Student: The target is a bacterial RNase H type-1 domain-containing protein: MANLDKLILYTDGASLGNPGRAGIGIIIYNQNRDVIRRMTEFIGINTNNVAEYMALIYALQEALYLKAKELSCFLDSELVVKQLEGSYKVKDSKLKPLYYQIKHLENFFQKVSFSYISRDRNKEADKLAKEAAKKKRG

The starting minibinder is: MSEEEREELEELKKEIYGSEDKSVDLLAKLFKKRVAEALADESLSEEEKKEKVKLLAKMFGVSYKNAEKLMKRLQQ

Backbone model:
Amino acid sequence: MANLDKLILYTDGASLGNPGRAGIGIIIYNQNRDVIRRMTEFIGINTNNVAEYMALIYALQEALYLKAKELSCFLDSELVVKQLEGSYKVKDSKLKPLYYQIKHLENFFQKVSFSYISRDRNKEADKLAKEAAKKKRG
Amino acid sequence: MSEEEREELEELKKEIYGSEDKSVDLLAKLFKKRVAEALADESLSEEEKKEKVKLLAKMFGVSYKNAEKLMKRLQQ
């Protein structure tokens, strides 16, 4: 039986235009690299950065439903990682509520980390996000 | 939309966003969607639906009073 206490999350948000039709892609693994969840959703017309933040919100909510205690989150947006780590301030009024929502969700876990990865190491999450953005009804 | 429904949405936005700035309503829409999904889940008892709505309220930073108002309206 897979242990769900520590989960590994790969997330991506994609927009077909900036702003444009936007989607999110999420893959959740346990520590044995078994896939626990693959998630995707169309989220309407949004910018790339909004989609990135929404992907994390969806992923953290699912991790909480799974009763995870510790999360390692991997994103291919260096800007978003630096904002979440506290290295960059979030001044954009459209991103600020999403940033605070993520910080609120972090409080439900014993540990949450955010790490930057290159796009070629995030291909599956990117594909899921782009496929969601292209769907007619989301 | 009734004035009560409009006020309900604005209160949810204030609680979720933590400010009076209402330019982005994605979180309020997501919250309403999640509550509606919980209420439509036939695998959950009425008590389990209430507990899931309480969890959703905690996740979004929405008061249970406002979450309960939404729940009751969606079940009408």
């Amino acid at each position: 039986m897979a242990n769900l206490d520590k989960l590994i999350l790969y997330t991506d948000g994609a927009s077909l235009g900036n702003p444009g039709r936007a989607g999110i892609g999420i893959i959740i693994y346990n520590q044995n690299r078994d896939v626990i969840r693959r998630m995707t959703e169309f989220i309407g017309i949004n910018t790339n950065n909004v989609a990135e933040y929404m992907a994390l919100i969806y992923a953290l909510q699912e991790a909480l439903y799974l009763k995870a205690k510790e999360l390692s989150c991997f994103l291919d947006s260096e800007l978003v990682v630096k904002q979440l780590e506290g290295s960059y301030k979030v001044k954009d009024s459209k991103l600020k509520p999403l940033y605070y929502q993520i910080k609120h969700l972090e409080n439900f876990f014993q540990k949450v980390s955010f790490s930057y990865i290159s796009r070629d190491r995030n291909k599956e999450a990117d594909k899921l996000a782009k496929e969601a953005a292209k769907k007619k009804r989301g | 939309m009734s004035e009560e429904e409009r006020e309900e949405l604005e209160e949810l936005k204030k609680e979720i966003y933590g400010s009076e700035d209402k330019s982005v309503d994605l979180l309020a829409k997501l919250f309403k969607k999640r509550v509606a999904e919980a209420l439509a889940d036939e695998s959950l008892s009425e008590e389990e639906k209430k507990e899931k709505v309480k969890l959703l309220a905690k996740m979004f930073g929405v008061s249970y009073k406002n979450a309960e108002k939404l729940m009751k309206r969606l079940q009408q």

Tutor: All structures and effects on binding discussed here are computed predictions, not measurements.

Student: What does L27D+K52S do?

Tutor: It is predicted to diminish binding sharply. In the starting design, binder L27 rests against target L98 and Q101, and binder K52 against target Y65, both on the binder's helices. The candidate has no reliable pose. Putting a charge beside a leucine is probably costly, but either replacement could be responsible.

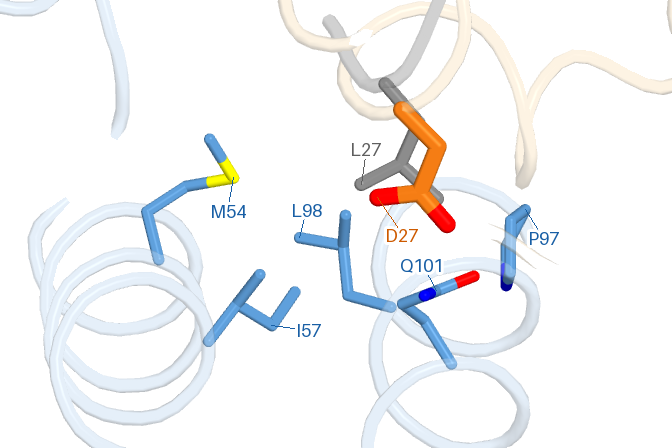
L27D laid onto the earlier pose near target L98 and Q101, with the old side chain gray, the new one orange and target residues blue. Throughout, dashed lines are the polar contacts of just the one model drawn; a bond that most other predictions lack is treated as absent in the text.

Student: And Y17V+A40S?

Tutor: This is predicted to destabilize the complex. Binder loop residue Y17 grazes target P97, whereas the valine sits against target H104. Binder position 40 makes no steady contact either way. Binder E37 also comes close to target E41, and repulsion between these acids may contribute.

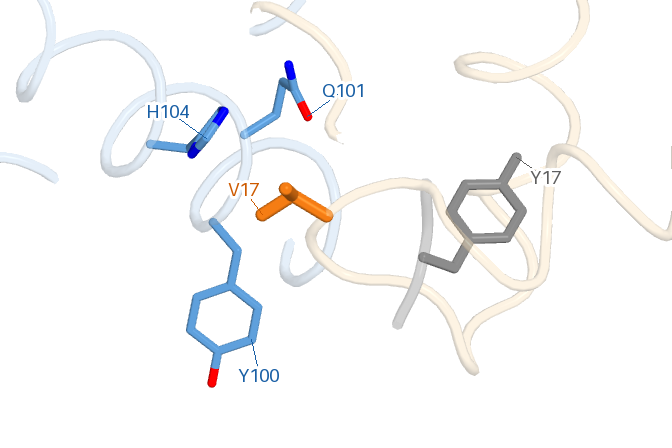
Y17V with target Y100, Q101 and H104, the old binder overlaid on the new pose.

Student: How about F60N+G61N?

Tutor: Predicted binding is essentially unchanged. Binder F60, in the third helix, lies against target Q61, and the asparagine hydrogen-bonds to it instead. Binder N61 meets target H104 more fully than glycine does. These new contacts may offset the lost ring, but the starting design remains the best design so far.

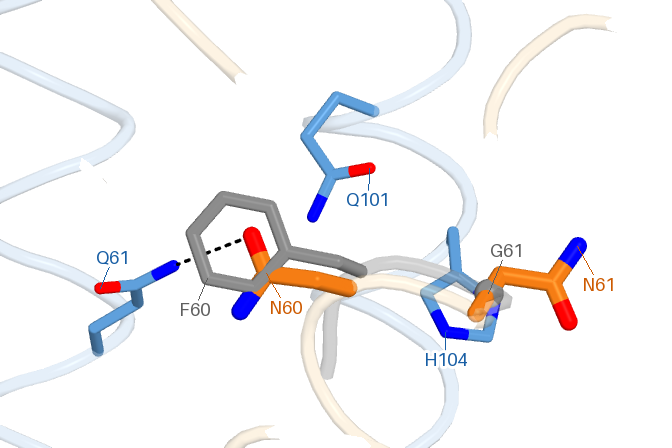
F60N+G61N with target Q61, Q101 and H104.

Student: What happens with L27F+M59I?

Tutor: The pair is predicted to diminish binding. Binder M59 nestles among target Q61, L64, Y65 and L105, while its backbone hydrogen-bonds to target Q101 and H104. Isoleucine loses Y65 and the Q101 bond, and binder F27 trades target L98 for P97. The pose shifts, separating binder L26 from target M54 and binder F60 from target Q61. Both replacements stay hydrophobic, so shape seems to matter.

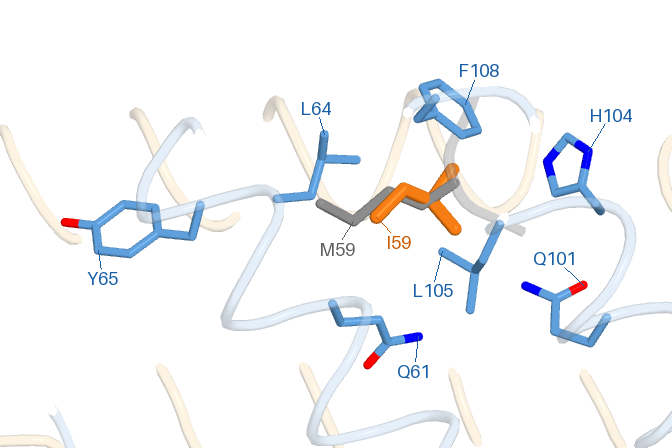
M59I among target Q61, L64, Y65 and L105.

Student: What about L26F+R34Y?

Tutor: It is predicted to destabilize the complex severely. In the second helix, binder L26 touches target M54, and binder R34 lies along target Y58 while hydrogen-bonding to target Q61. The rings may fit poorly, but without a trustworthy pose the cause stays open.

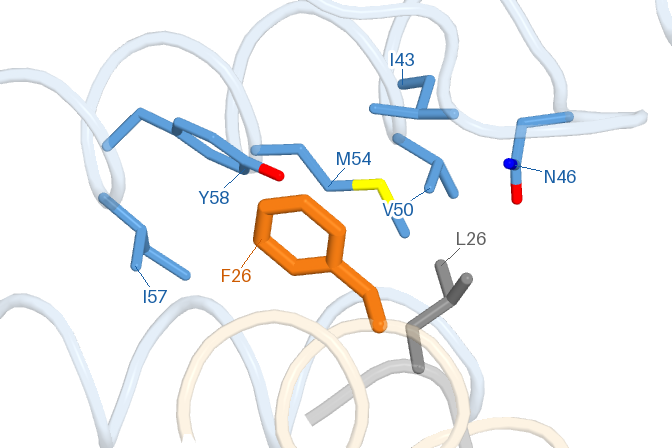
L26F near target V50, M54 and Y58.

Student: And K58I+M59Q?

Tutor: Those replacements are predicted to diminish binding. Binder I58 preserves the lysine's contact with target F108 and its backbone bond to target H104. Binder Q59 also keeps its backbone bonds, but of methionine's side-chain partners only target L64 remains. Binder K52 and L55 lose target Y65 too. A polar amide probably suits this largely hydrophobic patch less well.

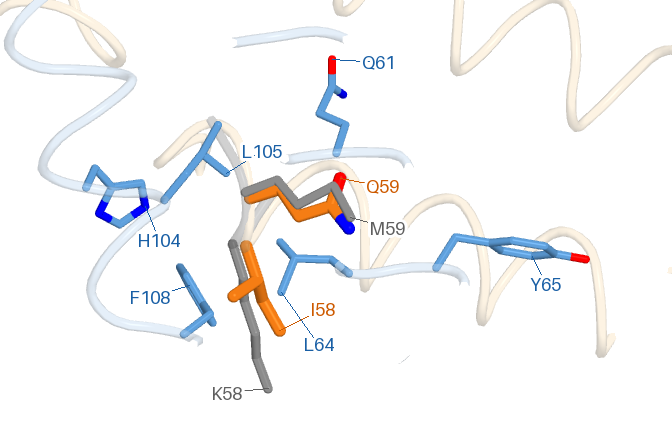
K58I+M59Q with target L64, Y65, H104 and F108.

Student: How does L27F+L55K fare?

Tutor: It is predicted to diminish binding greatly, and no dependable pose emerges. Binder L55 normally covers target L64 and Y65, where a charge is likely unwelcome. The earlier candidate with L27F retains a pose, which casts suspicion on L55K without isolating it.

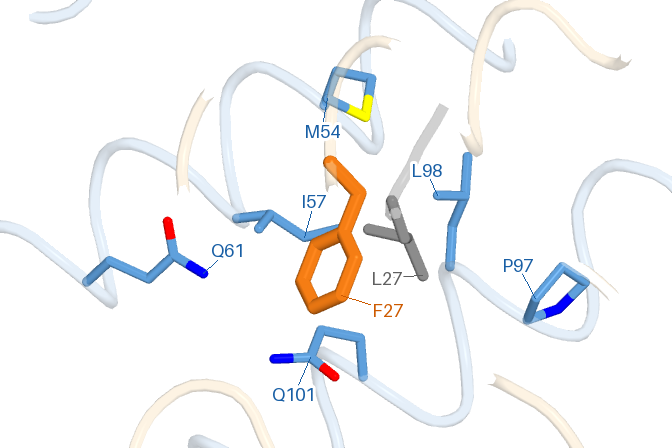
L27F near target P97, L98 and Q101.

Student: What does S23G+G61A do?

Tutor: This candidate is predicted to boost binding and becomes the best design so far. Binder S23, early in the second helix, has no steady contact, whereas glycine brushes target S93, K94 and P97. Binder A61 settles against target H104, which glycine only skims. Removing one side chain may allow a closer approach while adding a methyl fills a gap, but the credit cannot be divided.

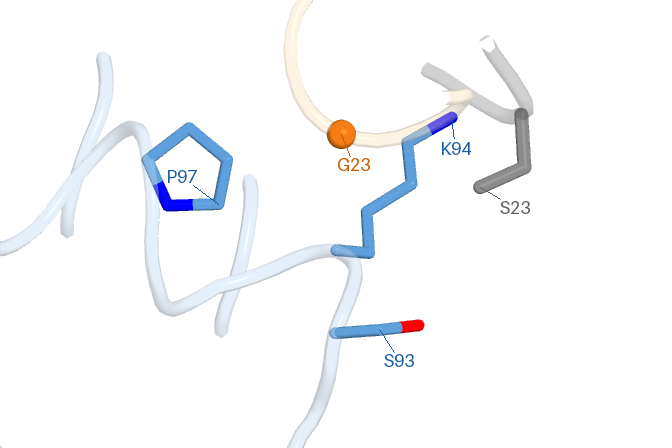
S23G with target S93, K94 and P97, the old binder overlaid on the new pose.

Student: From there, what about R34L+A61G?

Tutor: It is predicted to destabilize the complex strongly. Binder L34 gives up arginine's contact with target Y58 and only grazes target Q61. Returning to glycine also thins the contact with target H104. Both losses plausibly count.

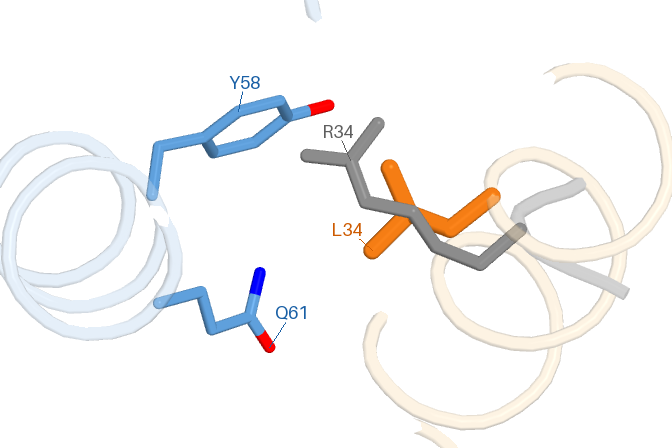
R34L with target Y58 and Q61.

Student: And M1E+Y17P?

Tutor: Predicted binding stays about the same, so neither replacement is kept. Both binder positions lie in loops and have no steady target contact before or after. Binder R34 gains a hydrogen bond to target Q61, with no evident benefit.

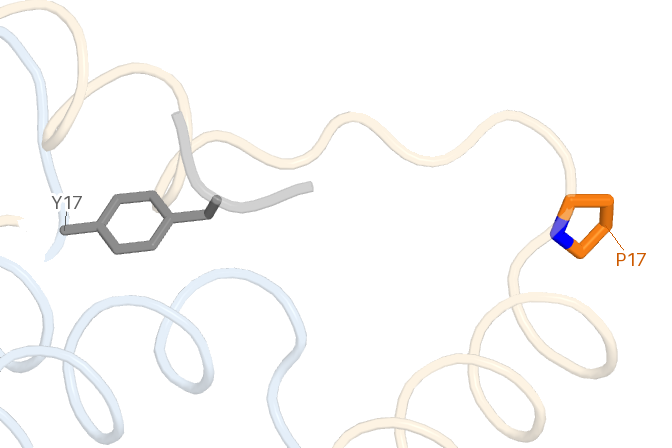
Y17P, with the old binder overlaid on the new pose and no target residue close enough to draw.

Student: What happens with L27E+A61I?

Tutor: The combination is predicted to diminish binding drastically, leaving no credible pose. In the best design so far, binder L27 sits against target P97, L98 and Q101, and binder A61 against target H104. As with aspartate, an acid probably suits that mostly nonpolar site poorly, though isoleucine might also crowd the histidine.

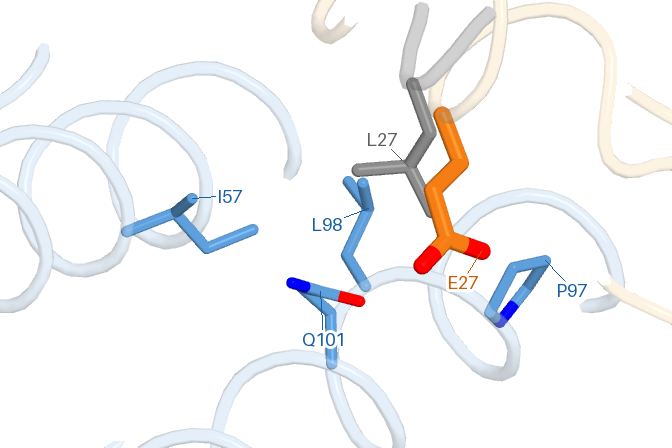
L27E near target P97, L98 and Q101.

Student: How about R34F+E42D?

Tutor: That is predicted to destabilize the complex markedly. Binder F34 contacts target Y58 and Q61, but its ring cannot make arginine's hydrogen bonds. Meanwhile binder F60 loses target Q61, and binder A61 loses target H104. Binder loop position 42 stays off the interface, so the ring is the likelier cause, perhaps by disturbing its neighbours.

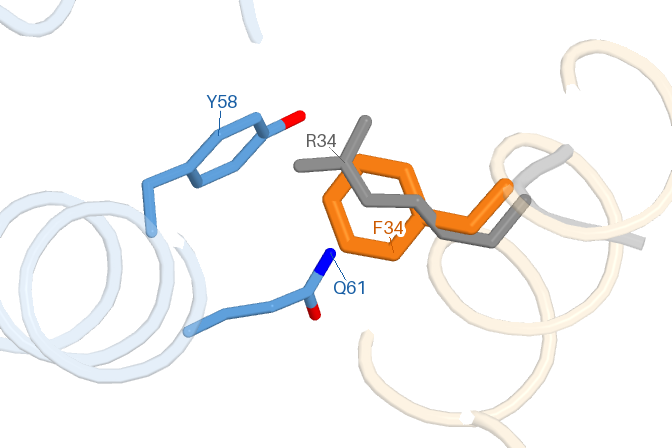
R34F with target Y58 and Q61.

Student: And D21E+K22E?

Tutor: These are predicted to stabilize the complex, and the candidate becomes the best design so far. Neither original residue, where the binder's loop enters its second helix, has a steady contact. Now binder E21 brushes target P97 and binder E22 lies against target K94, although binder K52 loosens from target Y65. Acids plausibly suit this lysine-bearing stretch of the target.

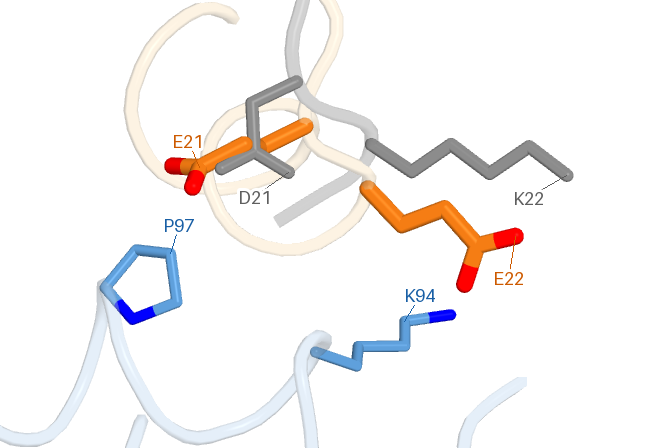
D21E+K22E with target K94 and P97.

Student: What does E22K+R34K do?

Tutor: It is predicted to diminish binding. Binder K22 still touches target K94, but now pairs positive with positive. Binder R34 only skims target Y58, Q61 and Y65 here, and lysine keeps light contact with Y58 and Q61. The charge reversal is a plausible cause, though the loss of arginine may share the blame.

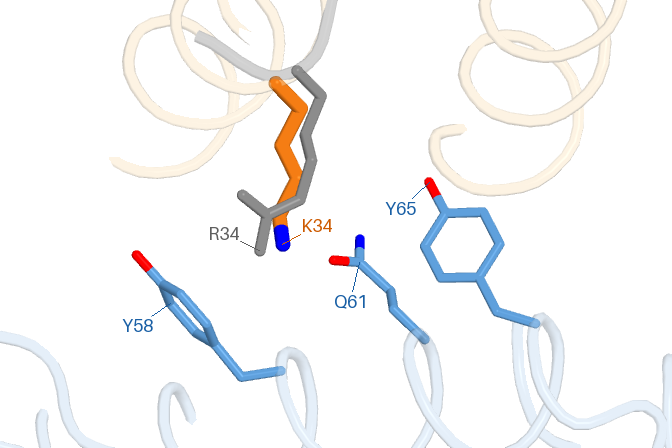
R34K with target Y58, Q61 and Y65.

Student: What about K52L+F60L?

Tutor: This pair is predicted to destabilize the complex substantially. Binder position 52 grazes target Y65 either way. Binder L60 contacts target Q101 instead of Q61, while binder R34 gains a hydrogen bond to that Q61. Leucine may replace the ring poorly, but these contacts hardly explain so large a drop.

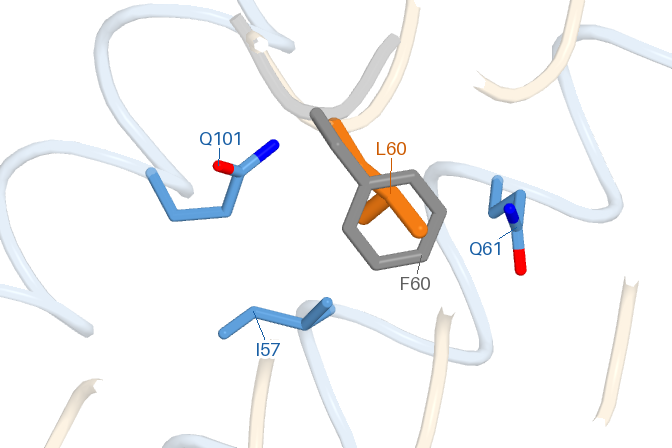
F60L with target I57, Q61 and Q101.

Student: And M1E+Y17P on the best design so far?

Tutor: Here it is predicted to boost binding, and both replacements are carried forward. Binder Y17 skims target Q101, whereas proline rests against target Y100. Binder E21 gains a hydrogen bond to target S93 and contact with target K96, although binder L26 leaves target M54. Binder E1 has no steady contact. Proline may shape the loop in a way that helps only once D21E+K22E is present, since the same pair is neutral without it.

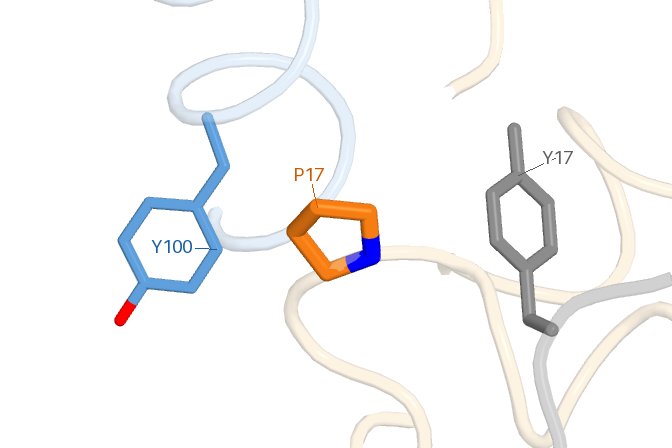
Y17P with target Y100, the old binder overlaid on the new pose.

Student: How does P17R+K52N fare?

Tutor: It is predicted to diminish binding steeply. Binder R17 only brushes target P97 and Y100, and binder E21 loses target S93 and K96, which fits the idea that proline positions the loop. Binder N52 also has less contact with target Y65 than lysine does, and binder L56 meeting that tyrosine apparently cannot compensate.

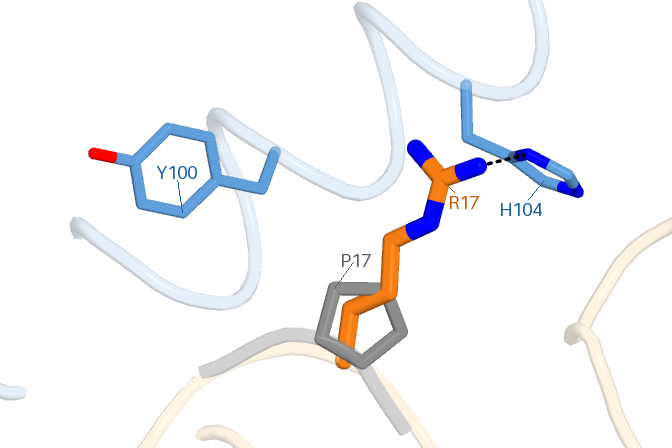
P17R with target Y100 and H104.

Student: And E22L+F60V?

Tutor: The candidate is predicted to destabilize the complex considerably. Binder L22 still touches target S93 and K94, but loses the negative charge and the backbone-to-backbone bond with S93. Binder V60 merely grazes target Q61 and Q101, and binder P17 leaves target Y100. Binder L26 and L30 gain contact with target M54, seemingly too little to make up for these losses.

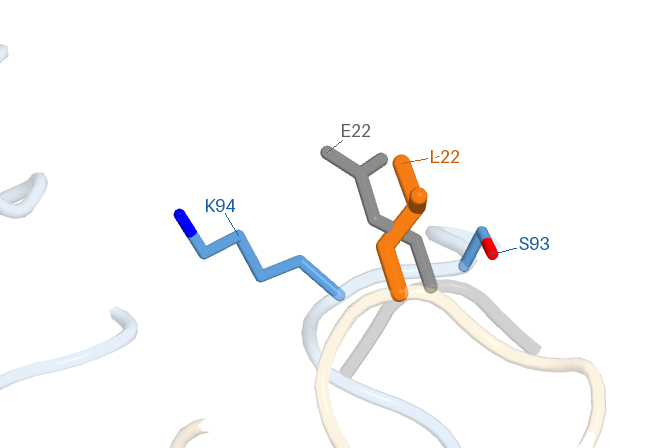
E22L with target S93 and K94.

Student: Which design is best overall?

Tutor: The one carrying M1E+Y17P+D21E+K22E+S23G+G61A, which is predicted to stabilize the complex greatly relative to the start, with a confidently modelled interface: ESEEEREELEELKKEIPGSEEEGVDLLAKLFKKRVAEALADESLSEEEKKEKVKLLAKMFAVSYKNAEKLMKRLQQ

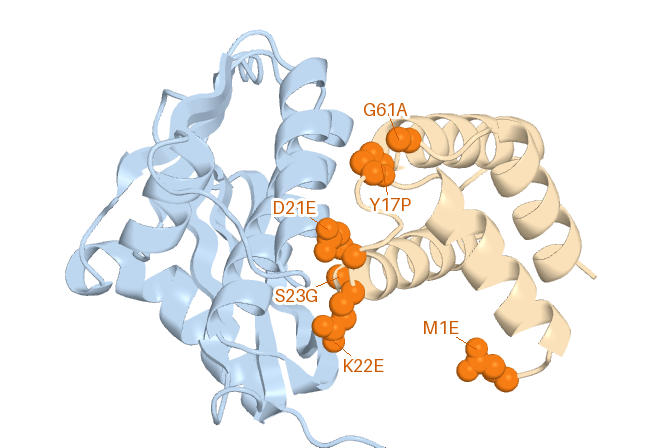
The whole final complex, with the target pale blue, the binder pale orange and side chains that differ from the start as orange spheres.

Student: So what does this target want from a binder?

Tutor: The predictions favor a hydrophobic centre on the target's helices: binder L27 against target P97, L98 and Q101, binder L55 against target Y65, and binder M59 among target Q61, L64, Y65 and L105. Binder F60 suits target Q61, though asparagine is tolerated alongside G61N.

Around that centre, they favor long basic side chains, with binder R34 at target Y58 and Q61, and binder K52 at target Y65. Binder K33 forms a salt bridge with target E41, though it is never varied.

Near target S93 to Y100, they favor acids and a close backbone approach. In the final design, binder E21 forms a salt bridge with target K96, binder E22 lies against target K94, and the backbones of binder E22 and G23 hydrogen-bond to target S93. Binder P17 rests on target Y100.

The predictions disfavor charges at binder positions 27 and 55, rings at 34, leucine or valine at 60, and giving up M59 or the acid at 22. Because every candidate pairs its replacements, these preferences for single positions remain inferences.